The binder covers a largely acidic surface of the molecular chaperone Tir from Marinobacter. This surface consists mostly of β-strands, where aspartates and glutamates lie among hydrophobic side chains and a few arginines, and the adjoining loops add further negative charge. The binder is a nanobody (VHH) that meets it with all three of its binding loops, CDR1, CDR2 and CDR3. All structures and binding effects described here are predicted by computation, and none is measured in the laboratory.

Target sequence: MTKPFDTVKAYVETLSLHVDQEDTEEQMLVVSAEKQGIHRLVIDCEDDILVIEQYLLDIPSASRDQYRHLLKINRELVHGALCLDEAGTRLIFRDTLALANLDLNELEGSVNALSLMLTEHADDLIQLAQQEGDAA

Starting binder sequence: QVKLEESGGGLVQAGRSLRLSCAASEHLSKFRRVGWFRQAPGKERESVAVIHPIRGSTSYADSVKGRFTISRDNAKKTLYLQMNSLKPEDTAVYYCAAIDGLSNLPWSWGQGTQVTVSS

A model of the two together, with the target as the first chain:
Amino acid sequence: MTKPFDTVKAYVETLSLHVDQEDTEEQMLVVSAEKQGIHRLVIDCEDDILVIEQYLLDIPSASRDQYRHLLKINRELVHGALCLDEAGTRLIFRDTLALANLDLNELEGSVNALSLMLTEHADDLIQLAQQEGDAA
Amino acid sequence: QVKLEESGGGLVQAGRSLRLSCAASEHLSKFRRVGWFRQAPGKERESVAVIHPIRGSTSYADSVKGRFTISRDNAKKTLYLQMNSLKPEDTAVYYCAAIDGLSNLPWSWGQGTQVTVSS
Repeated sequence: MTKPFDTVKAYVETLSLHVDQEDTEEQMLVVSAEKQGIHRLVIDCEDDILVIEQYLLDIPSASRDQYRHLLKINRELVHGALCLDEAGTRLIFRDTLALANLDLNELEGSVNALSLMLTEHADDLIQLAQQEGDAA
Repeated sequence: QVKLEESGGGLVQAGRSLRLSCAASEHLSKFRRVGWFRQAPGKERESVAVIHPIRGSTSYADSVKGRFTISRDNAKKTLYLQMNSLKPEDTAVYYCAAIDGLSNLPWSWGQGTQVTVSS
């Protein structure tokens, strides 16, 4: 019986994602693919689900209209969502997949959704990241 | 930066029990992992028990399965390790540790508490 983490590692290799870090005991990977906008994407086997997360940027505070815009972007996503961290100060892309019968297309779909979102909304995200402290 | 502070170590006779506590400066649900590691003299640090705070699932080193139980009290921001049927080979410094980063996997460590099991 193949362990789910071994399947995930094989898929990561097939997708040509570079493994930056691996914690084999905790069944977690950090991967990158710079041309696709994938920067330190965490891939984490948690029991029966695979968690796929990338930190995007700090938003220590955001306006009502900015949160509204992020929710509108979420409606465009085929997979995953834009989320806040526990403290509510960091923007994350997050997706979860069932590990039972996980196939390559499911993991690829999450990665492609992230890459496409970054391509389509880079200017919006850059504006969010730059607004801090600009009084002029 | 999370602060982790262990307590409950000491000298104990083989076959007896001990309970370790770890006070965290943050809610345990913040972490991707929180758990206990140990390091015996002349050996590498090893994982003992790890919990996923949000879902509550646990994993254990083979050498402690059935004897040790990891648990938590989220309201108190406290992680526990119940150590039953202690053996001399359980003698080590025990560390509380957490993975609290979003995009890196480094463990944050407590200062450790000594557990010594005499025969």

Residues are numbered sequentially along each chain, without an antibody numbering scheme. Each mutant is made from, and compared with, the best design up to that point, called the parent sequence.

## Mutant 1: R32F and W107N

The R32F/W107N mutant is predicted to bind the target far less strongly than the parent sequence. In the parent, CDR1 Arg32 lies against target Val42 and forms a salt bridge with target Glu53, while CDR3 Trp107 rests on target Glu26. The mutant cannot be placed reliably on the target. Loss of the positive charge is a plausible cause, but the two mutations are not separated here. Neither is kept.

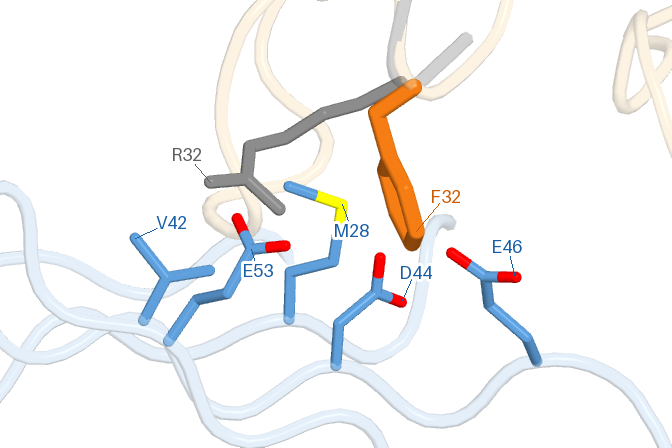
R32F, overlaid on the parent pose near target Val42, Asp44 and Glu53, with the old side chain in gray, the new one in orange and target residues in blue. These views use one predicted model apiece and draw its polar contacts as dashes; only those that persist from model to model count as bonds in the text.

## Mutant 2: R32M

Versus the parent sequence, R32M is predicted to bind far worse. Methionine is long and flexible like arginine and could in principle still reach target Val42, but it cannot form a salt bridge with target Glu53. No dependable binding mode emerges, which suggests that this position needs the charged guanidinium group. Binder Arg32 stays.

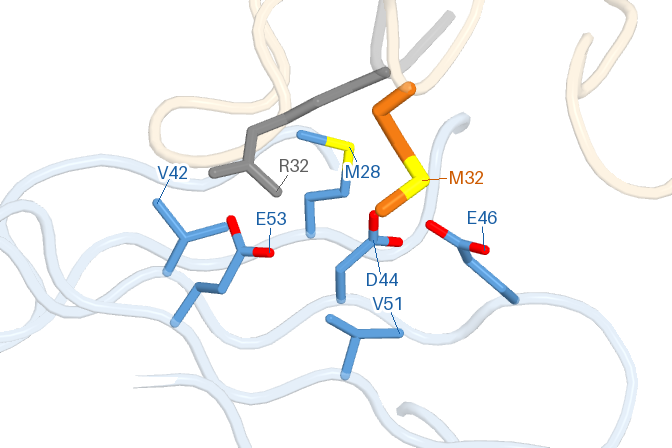
R32M, overlaid on the parent pose near target Val42, Val51 and Glu53.

## Mutant 3: R33F

As a result of R33F, much of the predicted affinity is lost. CDR1 Arg33 forms salt bridges with target Glu26 and Asp44, hydrogen-bonds to the backbone of that glutamate and lies against target Met28. Phenylalanine can supply none of the polar interactions, which probably explains why the mutant has no well-defined pose. It is discarded.

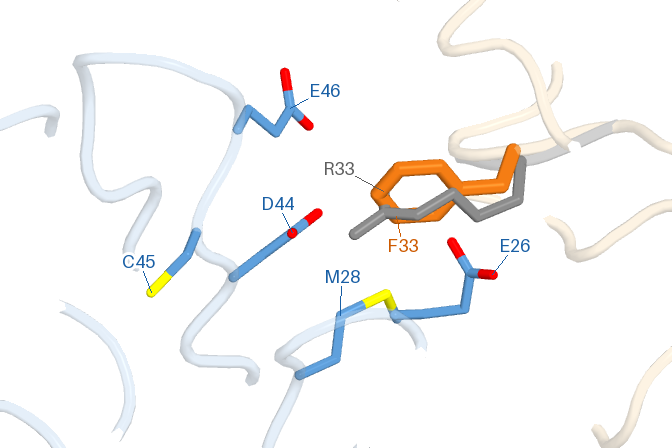
R33F, overlaid on the parent pose near target Glu26, Met28 and Asp44.

## Mutant 4: K30D

In the K30D mutant, the binder's modelled hold on the target is stronger. CDR1 Lys30 only grazes target Glu86, whereas aspartate sits against target Asp85 and Glu86 and hydrogen-bonds to the latter's backbone. Binder His27 also settles against target Glu86 and Ala87, although binder Ser103 loses its backbone hydrogen bond to target Arg40. The closer fit to this loop appears to outweigh repulsion from target Asp85. K30D is carried forward.

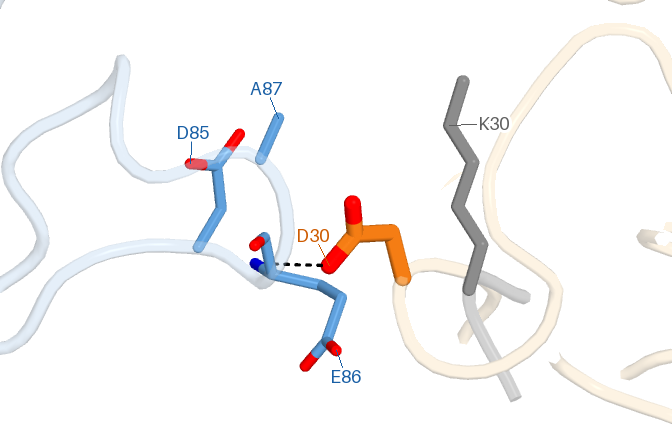
K30D beside target Asp85, Glu86 and Ala87.

## Mutant 5: R32M in the K30D background

It seems from the prediction that R32M binds far less strongly than the new parent sequence. Here binder Arg32 contacts target Met28 and Val42 and still pairs with target Glu53. Methionine again leaves the complex without a reliable pose, so the gain at binder position 30 evidently does not compensate for losing this arginine. The parent is unchanged.

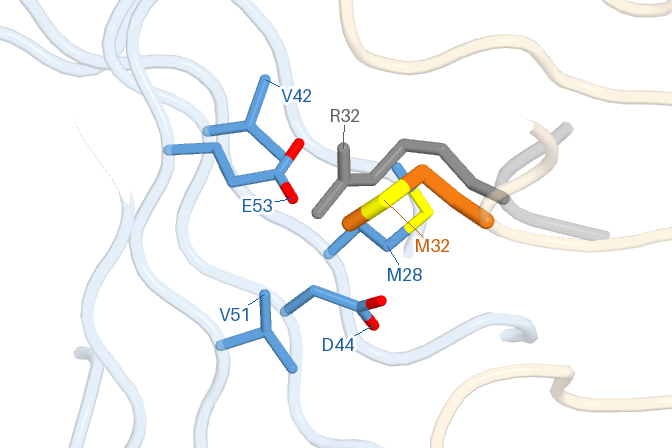
R32M near target Met28, Val42 and Glu53.

## Mutant 6: R55Y and L105I

Compared with the parent sequence, R55Y/L105I is computed to bind far worse. CDR2 Arg55 forms a salt bridge with target Asp48. CDR3 Leu105 lies on target Glu22, Asp23 and Met28, and its backbone hydrogen-bonds to target Gln21. Tyrosine removes a charge, and isoleucine moves a branch next to the backbone. Either could be responsible, and the mutant's placement is too uncertain to show which. Both are dropped.

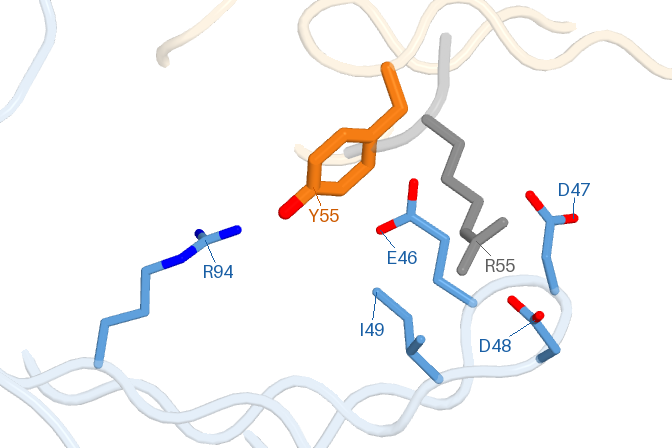
R55Y, overlaid on the parent pose near target Asp47, Asp48 and Ile49.

## Mutant 7: L102F

With L102F, predicted affinity is neither gained nor lost. CDR3 Leu102 rests against target Tyr55 and Arg90. Phenylalanine keeps the arginine contact but exchanges the tyrosine for target Asp85 and Ile92, apparently an even trade in packing. Leucine is retained.

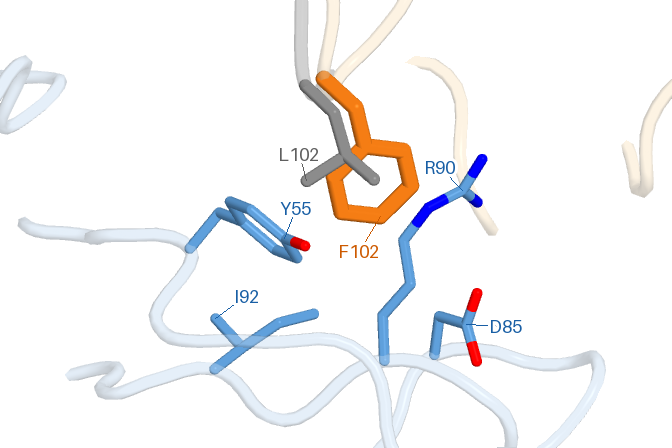
L102F among target Tyr55, Asp85, Arg90 and Ile92.

## Mutant 8: R33D

In the R33D mutant, the binder's predicted hold is far weaker. The mutation puts a short, negative side chain where arginine pairs with target Glu26 and Asp44 and covers target Met28. Attraction presumably becomes repulsion, and no trustworthy pose results. Since neutral phenylalanine also fares badly, losing the arginine's interactions may be explanation enough. Binder Arg33 stays.

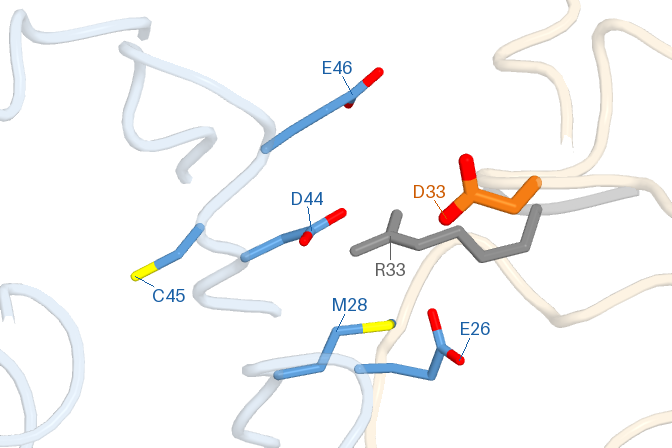
R33D, overlaid on the parent pose near target Glu26, Met28 and Asp44.

## Mutant 9: N104T and P106D

The N104T/P106D mutant is predicted to bind far more strongly than the parent sequence. In CDR3, Asn104 touches target Gln21 and hydrogen-bonds to target Arg40, whereas threonine hardly reaches either. Binder Pro106 has no persistent contact, but the aspartate replacing it hydrogen-bonds to target Gln21.

Nearby, binder Ser103 settles on target Arg40 and regains its backbone hydrogen bond, and binder Leu102 reaches target Ile92. Binder Ile99 and Leu105 lose contact with target Met28 and Asp23, respectively. The new bonds and a loop freed from proline's constraint may both help, but neither mutation can be credited alone. Both are carried forward.

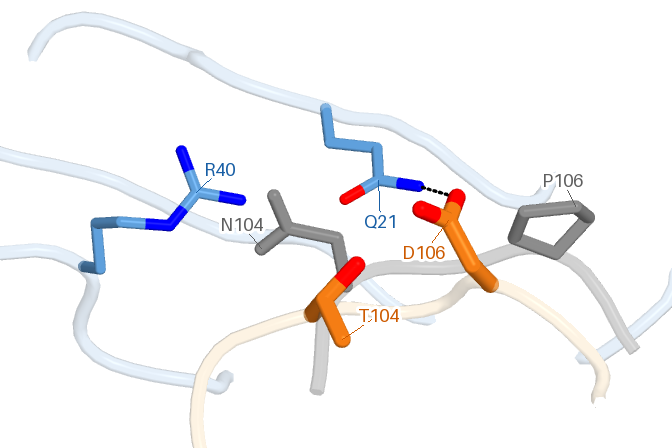
N104T and P106D beside target Gln21 and Arg40.

## Mutant 10: S57R

Versus the parent sequence, S57R is expected to bind about equally well. CDR2 Ser57 hydrogen-bonds to target Asp47, and arginine instead lies along that residue and forms a salt bridge. The cost of ordering and desolvating a long side chain may cancel the added attraction. Serine is retained.

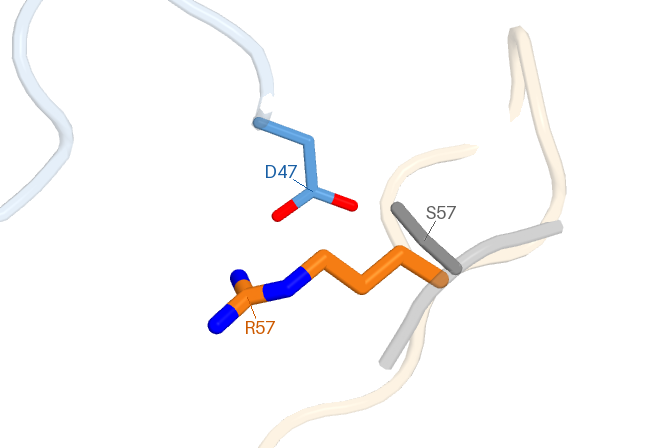
S57R beside target Asp47.

## Mutant 11: H52R

As a result of H52R, predicted affinity is gained. CDR2 His52 lies against target Glu46, and arginine preserves this contact while adding a salt bridge to target Asp47. Binder Ile54 now meets target Glu46 and Ile49 and bonds to the glutamate through its backbone, while binder Arg55 leaves target Ile49. Better polar pairing with this acidic stretch is a likely reason for the gain. H52R is carried forward.

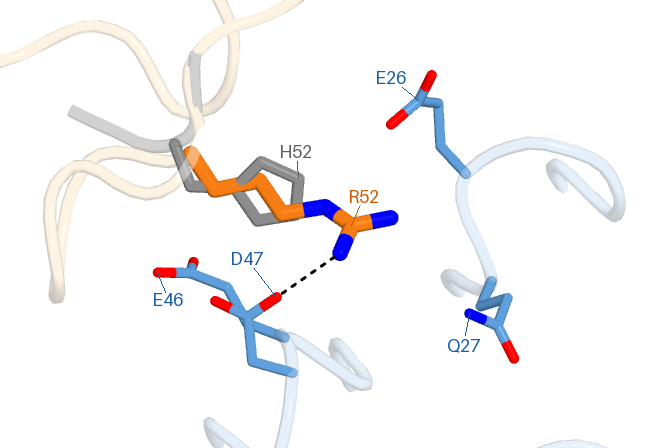
H52R near target Glu26, Glu46 and Asp47.

## Mutant 12: R52N

In the R52N mutant, the binder's computed hold is essentially unchanged. Asparagine gives up the salt bridge to target Asp47 but hydrogen-bonds to target Glu46. The new contacts of binder Ile54 disappear, while binder Arg55 returns to target Ile49 and CDR1 gains contacts with target Glu86 and Ala87. A positive charge thus seems dispensable at binder position 52 if another polar interaction replaces it. The parent keeps arginine.

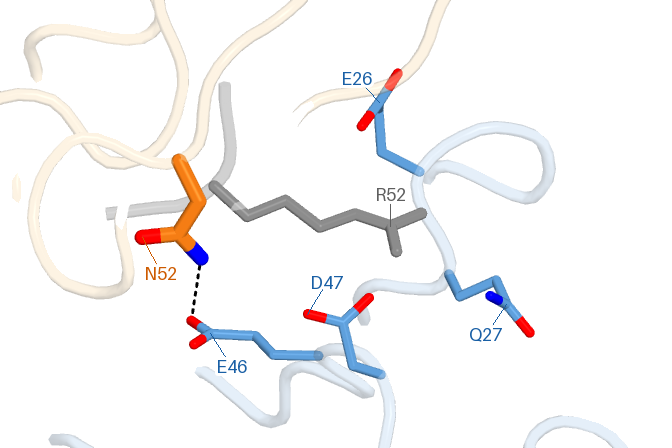
R52N near target Glu26, Glu46 and Asp47.

## Mutant 13: S57I

It seems from the model that S57I binds about as strongly as the parent sequence. Isoleucine replaces the hydrogen bond to target Asp47 with packing against target Glu46 and Asp47. Binder Ile54 loses contacts, while binder Ser29, Asp30 and Arg55 gain others, and the changes apparently balance. S57I is not adopted.

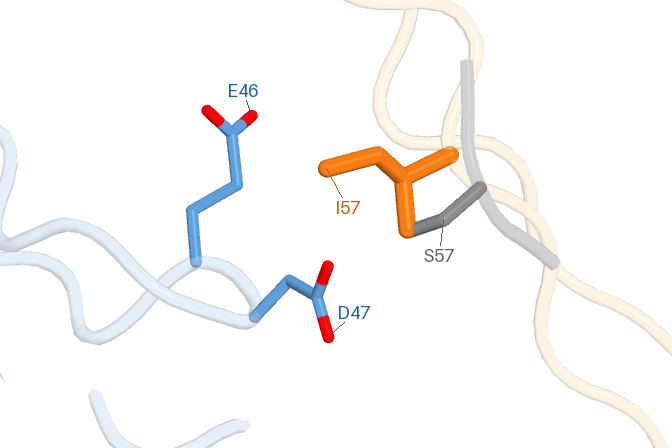
S57I beside target Glu46 and Asp47.

## Mutant 14: L102R and S103R

Relative to the parent sequence, L102R/S103R is predicted to bind about equally well. In CDR3, Arg102 still lies on target Tyr55 and Arg90, but loses target Ile92 and brings its charge close to the target arginine. Binder Arg103 keeps the backbone hydrogen bond to target Arg40. New salt bridges, from binder Glu26 to target Arg90 and from binder Arg32 to target Asp44 and Glu46, may offset the repulsion and lost packing. Neither mutation is kept.

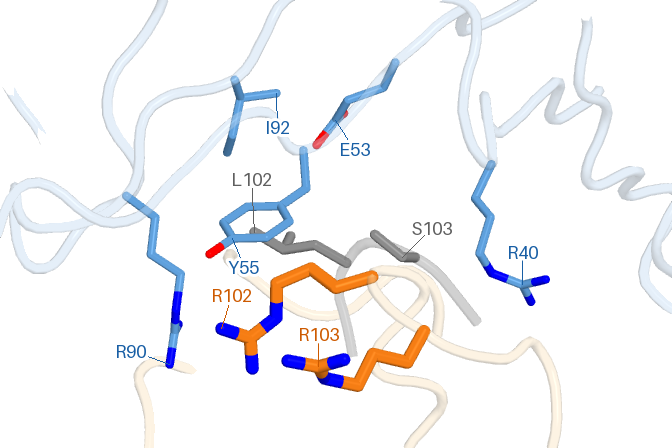
L102R and S103R near target Arg40, Tyr55, Arg90 and Ile92.

## Mutant 15: S103G

Through S103G, the binder gains predicted affinity. Glycine gives up serine's packing against target Arg40 but retains the backbone hydrogen bond to it. Binder Glu26 pairs with target Arg90, binder Arg32 shifts from target Val42 and Glu53 to target Asp44 and Glu46, and binder Leu102 leaves target Ile92. The same new salt bridges appear in mutant 14 without a net benefit, so they do not fully explain the gain. Glycine may let CDR3 adopt a less strained conformation. S103G is carried forward.

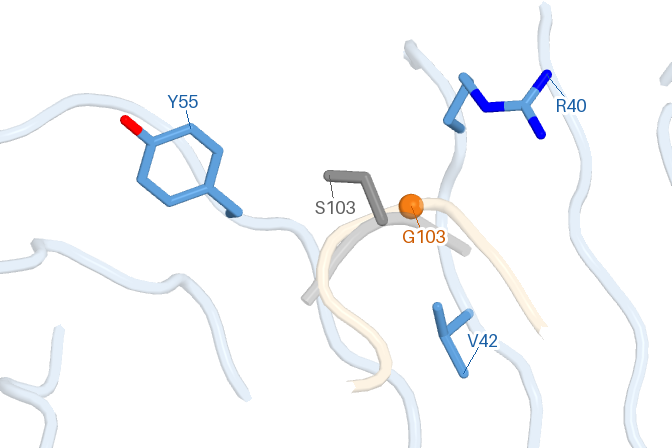
S103G near target Arg40, Val42 and Tyr55.

## Mutant 16: G103K

In the G103K mutant, the binder's predicted hold is weaker. Lysine keeps the backbone bond to target Arg40 and adds contact with target Tyr55. Binder Arg32 moves from target Glu46 and Val51 back to target Val42 and Glu53, while binder Arg33 gains target Glu46 but loses target Met28. Reduced backbone freedom, or a positive charge near target Arg40, may cost more than the added packing provides. Glycine stays.

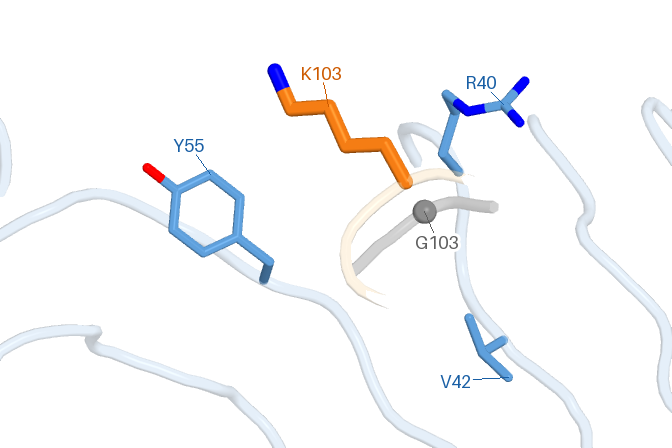
G103K near target Arg40, Val42 and Tyr55.

## Mutant 17: P53I and S57G

The P53I/S57G mutant is modelled as binding about as strongly as the parent sequence. In CDR2, Pro53 rests on target Glu46 and Ser57 hydrogen-bonds to target Asp47, whereas their replacements scarcely touch these partners. Binder Asp30 gains a bond to the backbone of target Ala87, and binder Arg32 returns to target Val42 and Glu53. The lost CDR2 contacts appear either minor or compensated. Neither mutation is adopted.

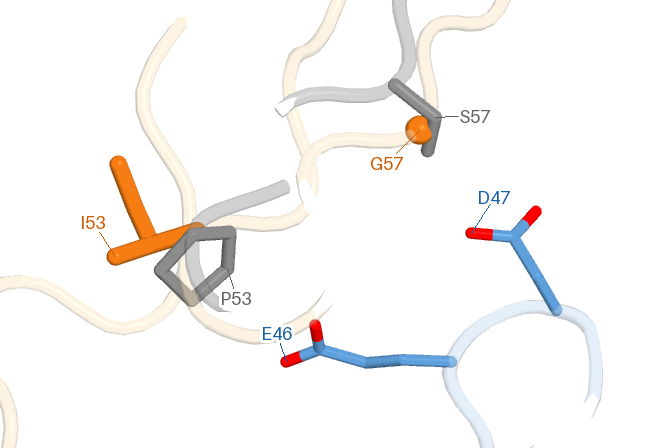
P53I and S57G beside target Glu46 and Asp47.

## Mutant 18: S57G

Versus the parent sequence, S57G alone is predicted to bind about equally well. Serine's hydrogen bond to target Asp47 disappears, but binder Arg52, which in this parent pairs with target Glu26, now lies against the aspartate and forms a salt bridge with it. This may make up for the loss. The parent is retained.

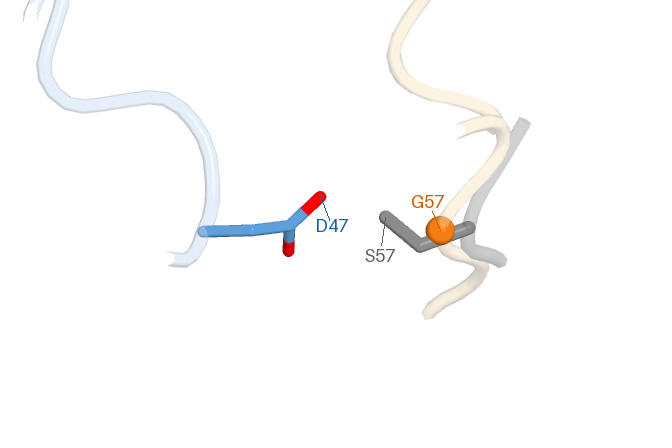
S57G beside target Asp47.

## Final design

The best design overall is mutant 15, which carries K30D, H52R, S103G, N104T and P106D. It is predicted to bind far more strongly than the starting design, and its interface is modelled with confidence.

Final binder sequence: QVKLEESGGGLVQAGRSLRLSCAASEHLSDFRRVGWFRQAPGKERESVAVIRPIRGSTSYADSVKGRFTISRDNAKKTLYLQMNSLKPEDTAVYYCAAIDGLGTLDWSWGQGTQVTVSS

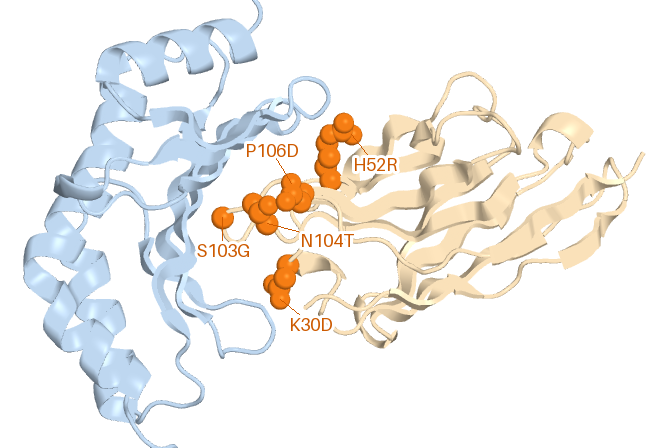
The whole final complex, with the target in pale blue, the binder in pale orange and side chains that differ from the start as orange spheres.

## What the target wants from a binder

The predictions favor arginines at CDR1 positions 32 and 33, facing target Glu26, Asp44 and either Glu46 or Glu53. Charge matching is not the whole picture, however: at binder position 30, an aspartate that bonds to the backbone of an acidic target loop is preferred to a lysine that hardly touches it.

In CDR2, position 52 favors a polar side chain that engages the target's carboxylates, with arginine and asparagine performing alike. Position 57 accepts serine, arginine, isoleucine or glycine. In CDR3, the favored arrangement has Gly103 bonding through its backbone to target Arg40, Leu105 lying across the target strands around Met28, and Thr104 together with Asp106, which bonds to target Gln21. Binder position 102 tolerates other large side chains.

The changes to avoid, according to the predictions, are hydrophobic replacements for binder Arg32 or Arg33, an acid at position 33 and lysine at position 103. Binder Arg55 and Leu105 are also best preserved, although their importance is tested only jointly.